# Reading side-chain swaps in a minibinder for an archaeal GTP-binding protein

The target is a GTP-binding protein from an archaeon, or possibly one domain of it. Its site spans strands bearing both hydrophobic and polar side chains, a helix and neighboring loops.

Target sequence: MKLTPGKKEEVPNKLYDAKFKVIIFSELGRHKTAFTERYLINIFDSEISLGAKFWIKNLVVGRYKIKLNIFDLSSEARDKFLFPSYVLGANGVFFLYDVNRESTLLNINEWLQIIGKISPVVVVGVIFGPERKRQVDFEEGNKIAESRGMDGFLECNVQTGENVDKVFDTLAKLMLKKRSGIVSLKELFNST

Starting minibinder: MLKKIQKRLRAVANGEQEITLEELLRLHDLFFNPPGDEDTEDNDENEVWRLFVTIYKKLKAQQ

In silico complex, binder last:
């Protein structure tokens, strides 16, 4: 059991109740930065190094203060042989696709082979602004996620911020449930 | 254990110690997937990532 509940409102010198290792898979190309750079923290601002970027996301789920250590993997990475090291021990996965580009969703099978047995996996349809020519409807995306046994599906709008917090909350809730054996998600969220 | 990993990586990055690629990858994996919770502060993960990238590139350049 790695989770230590924050049962007191302020514990001196303890910044987090849990840290999770999270993988982002996506083929979003240049639009990926609209999501990652806007909503994630990168103190070491470098280009993709060794096939990945590293991001931090701090959030609160119920009474738990959580840090996400995020390895952001790209299909264009030159050092793909390092992917097993980045994926090793991962607690959860985001799979991001562009709702305007069906091909970015259809590659999910190739990414699933890389992650193996890792769960939970949340599939996220990303809306980058005005929908000029949507190729993947919400129900189509959800159906594909369900048919592949994924643990969650959402859409978010990175330009307006709609549902972005819910995307992070959803994966965090699933990871907390898995790590702690917490019997009730109600217990996690009703005390807030 | 996380402090020992950071100290080791700093020493390697400063040229005070040497490391193999296998040990580098093992230390990276241990740091980001420790067997239990440890007291954590902000910036430890960012520094370790920076050190990992720096050392890996140095080892790759030697091959």
């Amino acid at each position: 059991m790695k989770l230590t509940p924050g049962k007191k409102e302020e514990v001196p010198n303890k910044l987090y109740d849990a840290k999770f290792k999270v993988i982002i898979f996506s083929e979003l190309g240049r639009h990926k930065t609209a999501f990652t750079e806007r909503y994630l923290i990168n103190i070491f601002d470098s280009e993709i190094s060794l096939g990945a970027k590293f991001w931090i996301k701090n959030l609160v789920v119920g009474r738990y203060k959580i840090k996400l250590n995020i390895f952001d993997l790209s299909s264009e990475a030159r050092d793909k042989f390092l992917f097993p090291s980045y994926v090793l021990g991962a607690n959860g996965v985001f799979f991001l696709y562009d709702v305007n580009r069906e091909s970015t969703l259809l590659n999910i099978n190739e990414w699933l082979q890389i992650i193996g047995k890792i769960s939970p996996v949340v599939v996220v349809g990303v809306i980058f602004g005005p929908e000029r020519k949507r190729q993947v409807d919400f129900e189509e995306g959800n159906k594909i996620a369900e048919s592949r046994g994924m643990d969650g599906f959402l859409e978010c709008n990175v330009q307006t911020g709609e549902n972005v917090d819910k995307v992070f909350d959803t994966l965090a809730k699933l990871m907390l449930k898995k790590r702690s054996g917490i019997v009730s998600l109600k217990e996690l969220f009703n005390s807030t | 254990m996380l402090k020992k990993i950071q100290k080791r990586l700093r020493a390697v990055a400063n040229g005070e110690q040497e490391i193999t690629l296998e040990e580098l990858l093992r230390l990276h994996d241990l740091f980001f997937n420790p067997p239990g919770d440890e007291d954590t502060e902000d910036n430890d993960e960012n520094e370790v990532w920076r050190l990992f990238v720096t050392i890996y590139k140095k080892l790759k350049a030697q091959q």

Every structure and binding outcome here comes from computation, not experiment. Each design alters the template, meaning the best binder so far. Residues belong to the binder unless marked as the target's.

## 1. N33A/P34A

In the loop after helix 2, N33 rests against target G89, while P34 has no steady partner. What this variant does to predicted binding is reduce it sharply. No reliable pose emerges. The loop's shape may be disturbed, but neither swap can be blamed alone.

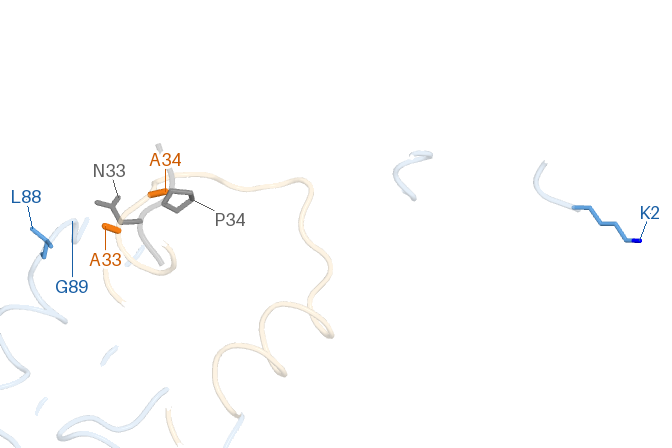
N33A/P34A near target L88 and G89, with old side chains gray, new ones orange and target residues blue. In every panel, a dashed line is a polar contact in that particular model; the text follows the consensus of the predictions, so the two can differ.

## 2. H28L/N46L

H28 in helix 2 touches target F71, and N46 in helix 3 touches target I43. The pair seems to help predicted binding and enters the template.

L46 lies against target I43, F54 and I56, whereas L28 only grazes target L50. The pose shifts: F31 gains target F54 and F71, F32 trades target F54 for S85, and D29 and N33 leave target L88 and G89. Better hydrophobic coverage of the strands may explain the joint gain.

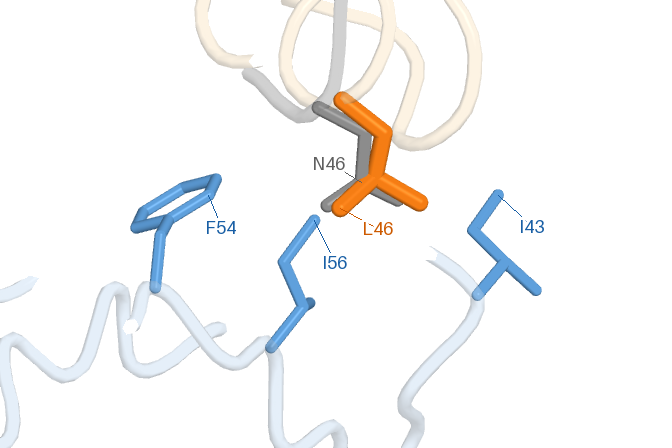
N46L beside target I43, F54 and I56.

## 3. T40E/N43V

Loop residue T40 hydrogen-bonds to target Y16 and K67 through its backbone, and to target Y16 and K19 through its side chain. N43 in helix 3 makes no lasting contact. In our computational screen, the pair is predicted to weaken binding greatly, and the binder cannot be placed reliably. Losing the threonine hydroxyl is a plausible cause, though N43V may contribute.

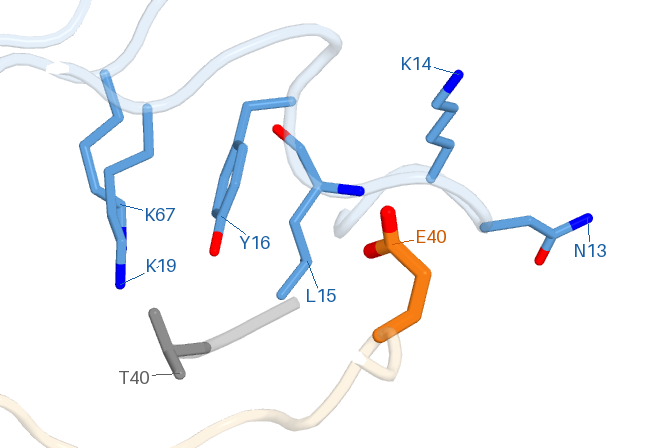
T40E laid onto the template's pose, near target Y16, K19 and K67.

## 4. K57H

K57 in helix 3 forms a salt bridge with target E47. The swap does essentially nothing to modelled binding, so lysine stays. Histidine leans on target I48, and V53 moves from target S49 to I48, perhaps offsetting the lost charge pair.

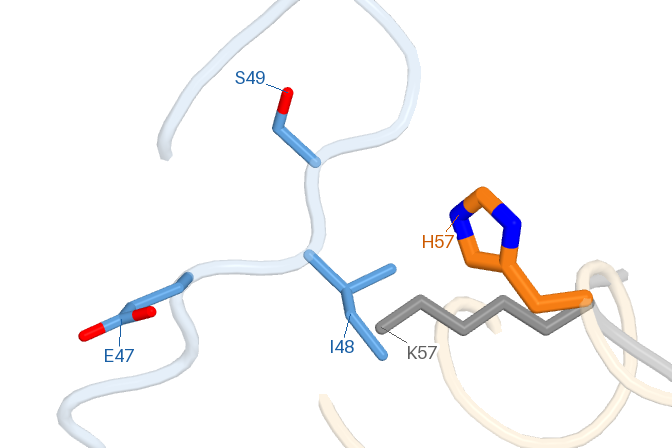
K57H with target E47, I48 and S49.

## 5. D39Q

D39, in the loop, sits against target L15. The swap appears to help computed binding and is carried forward. Glutamine contacts target K14 and Y16 and hydrogen-bonds to the target backbone at L15 and Y16. Its longer reach and its ability to donate hydrogen bonds, which aspartate lacks, probably suit this exposed backbone.

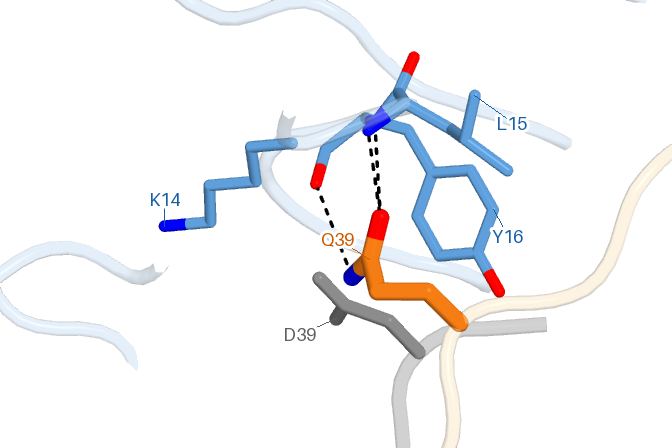
D39Q with target K14, L15 and Y16.

## 6. D42L

D42 in helix 3 touches target I56, hydrogen-bonds to target N58 and forms a salt bridge with target K67. Leucine is predicted to weaken binding severely, and no dependable pose results. A hydrocarbon side chain can supply neither polar interaction, which likely explains the loss.

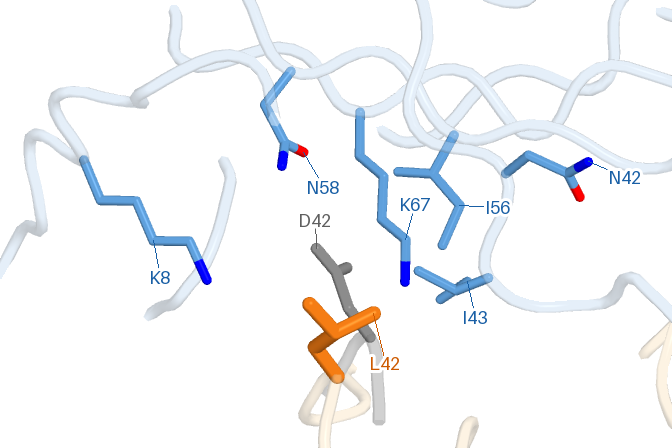
D42L near target I56, N58 and K67.

## 7. D42Q

The same aspartate, partnered with target I56, N58 and K67, now becomes glutamine. Relative to the template, predicted binding falls steeply. Q42 keeps only the contact with target I56. Polarity alone seems insufficient: both replacements point to a need for aspartate's charge, its short length, or both.

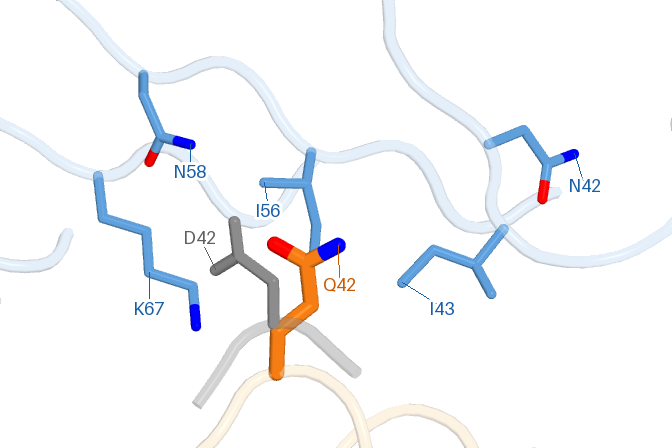
D42Q near target I56, N58 and K67.

## 8. R50F

R50 in helix 3 rests on target F44. The swap seems not to matter for predicted binding, and arginine remains. The new ring finds no steady partner, suggesting that the original contact contributes little.

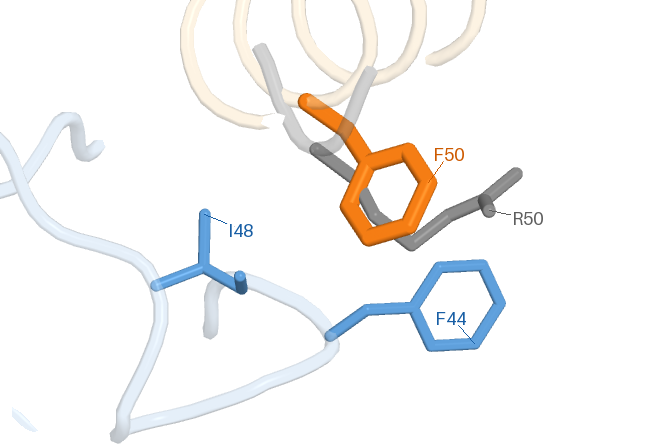
R50F with target F44 and I48.

## 9. F32V

F32 in helix 2 presses against target F71, S85 and Y86. Valine is predicted to strengthen binding and joins the template.

V32 still reaches target F71 and Y86. Meanwhile L25 gains target F81, W49 gains target A52, and N33 hydrogen-bonds to the backbone of target S85. Removing bulk may let the surrounding surfaces settle closer.

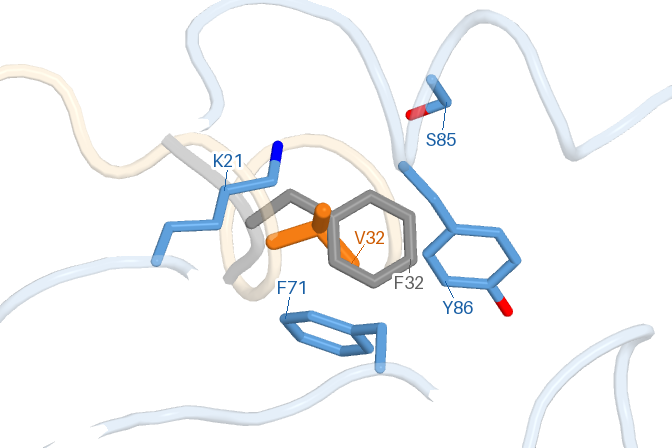
F32V among target K21, F71, S85 and Y86.

## 10. V32A

The valine touching target F71 and Y86 is trimmed to alanine. The effect on modelled binding is negligible, so valine stays. A32 retains target F71 and makes a backbone hydrogen bond to target K21, while L28 picks up target Y86 and N33 meets target L88. Neighbors apparently compensate for a smaller residue here.

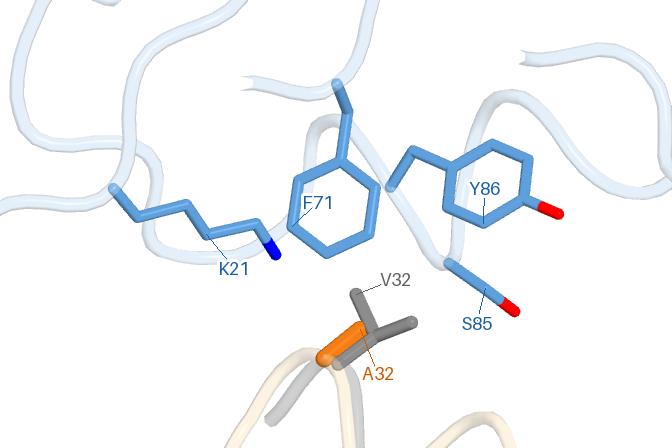
V32A among target K21, F71, S85 and Y86.

## 11. E38D

Loop residue E38 hydrogen-bonds through its backbone to target Y16. Shortening it seems immaterial to predicted binding, and the swap is not kept. The bond persists, and V32 adds contact with target K21. A backbone interaction probably depends little on which acid sits here.

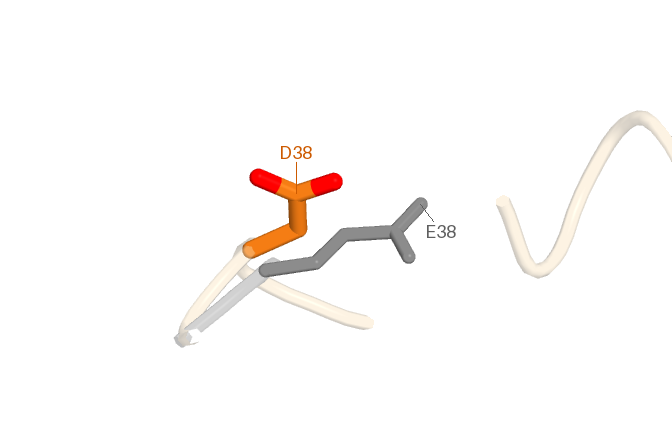
E38D in close-up.

## 12. E41V

E41, also in the loop, lies against target L15. Our screen predicts unchanged binding with valine, so glutamate remains. V41 merely brushes target L15 and K67, suggesting that the charge is dispensable.

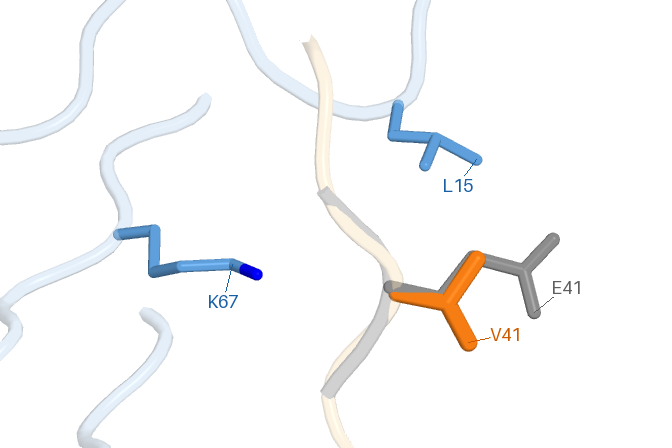
E41V beside target L15 and K67.

## 13. E41D

The same glutamate on target L15 becomes aspartate. This does next to nothing to computed binding, and the template stands. D41 also only skims target L15 and K67, so close packing here appears unimportant too.

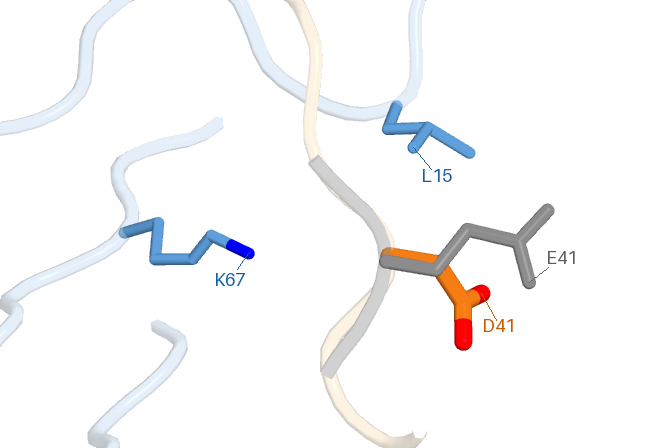
E41D beside target L15 and K67.

## 14. D29Q

D29 in helix 2 hydrogen-bonds to target S85. The swap looks neutral for predicted binding and is left out. Glutamine preserves the bond and also nestles against the serine, whose hydroxyl can presumably pair with either an acid or an amide.

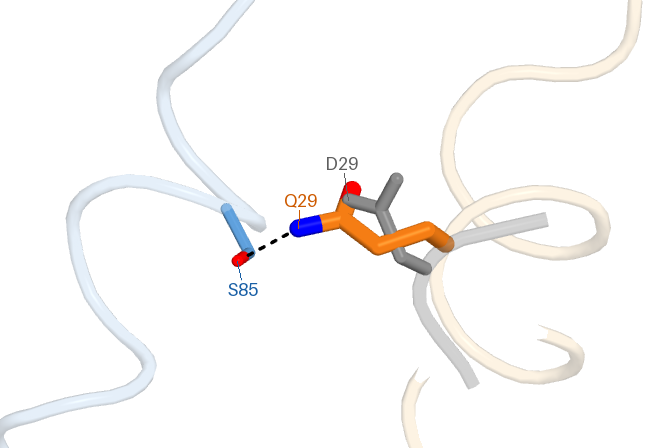
D29Q with target S85.

## 15. E45Q

E45 in helix 3 forms salt bridges with target K19 and K67, touches target F54 and hydrogen-bonds to target N69. Glutamine is predicted to leave binding about the same, and E45 stays.

Q45 hydrogen-bonds to target K67 and N69 and contacts target F54 and I56, although T40 loses its bond to target K19. Hydrogen bonding and packing may substitute for charge here, unlike at position 42.

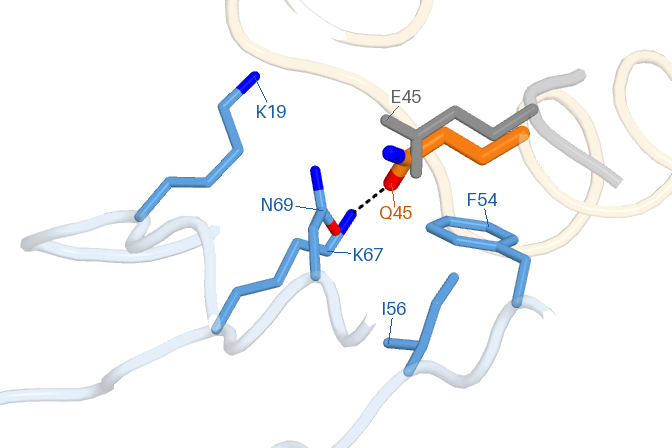
E45Q among target K19, F54, I56, K67 and N69.

## 16. F31K/D42L

F31 in helix 2 lies against target F54 and F71, while D42 engages target I56, N58 and K67. Together the swaps cut predicted binding drastically.

K31 scarcely reaches target F54 and N69, L42 contacts target I41 and I56 without polar bonds, and W49 loses target A52. Lysine probably suits the aromatic patch poorly, but D42L alone causes a large predicted loss in design 6, so the cost of F31K is unknown.

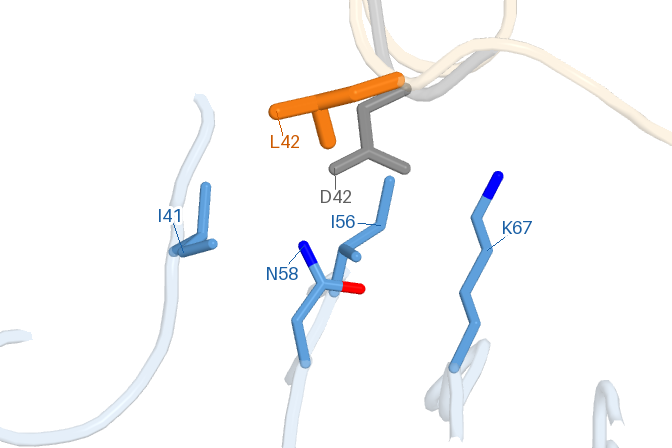
D42L with target I41, I56, N58 and K67.

## 17. L46V/F52M

In helix 3, L46 sits on target F54 and I56, and F52 grazes target L50. The pair seems to make little difference to modelled binding and is not adopted. V46 and M52 only brush target I56 and L50, respectively. V32 gains target K21, while L25 and Y56 lose their packing against target F81 and D79. The contacts do not explain why these losses are tolerated.

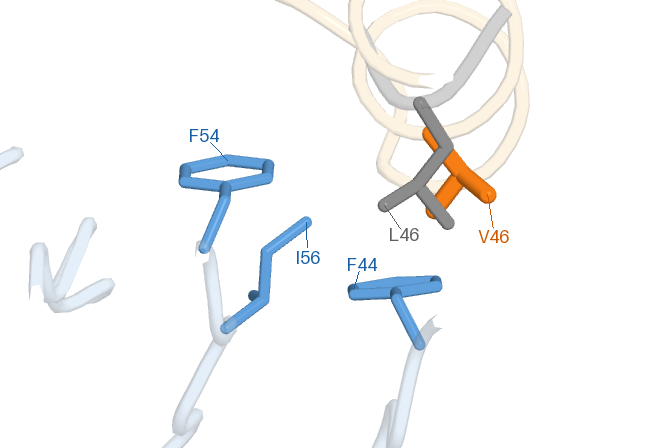
L46V near target F44, F54 and I56.

## What this target wants

The best overall is design 9, which carries H28L/F32V/D39Q/N46L. It is predicted to bind far better than the start, with a confidently modelled interface.

Final sequence: MLKKIQKRLRAVANGEQEITLEELLRLLDLFVNPPGDEQTEDNDELEVWRLFVTIYKKLKAQQ

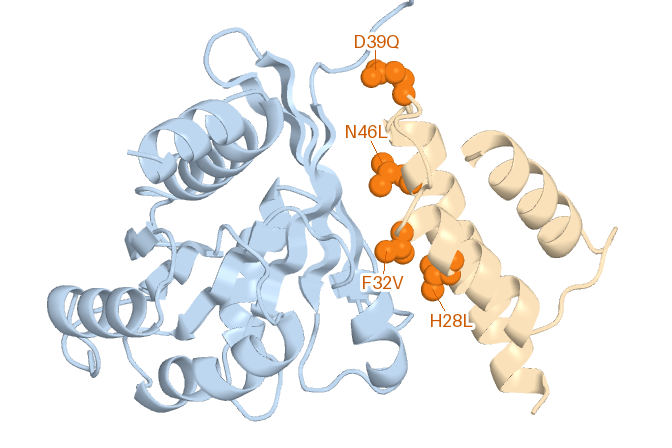
The whole final complex, with the target pale blue, the binder pale orange and side chains that differ from the start as orange spheres.

The predictions favor hydrophobic coverage of target F54, I56, F71 and Y86, supplied by binder F31, V32, L46 and W49, though W49 itself is never varied. Position 32 does better small, as valine or alanine, than as phenylalanine. The leucines at 28 and 46 are supported only as a pair.

Alongside this patch, the predictions favor specific polar partners: glutamine at 39 for the backbone of target L15 and Y16, aspartate at 42 for target N58 and K67, and probably threonine at 40 for target Y16, K19 and K67.

Binder positions 29, 38, 41, 45, 50 and 57 tolerate the swaps tried, without clear gain. To preserve predicted binding, avoid leucine or glutamine at 42 and the pairs N33A/P34A and T40E/N43V.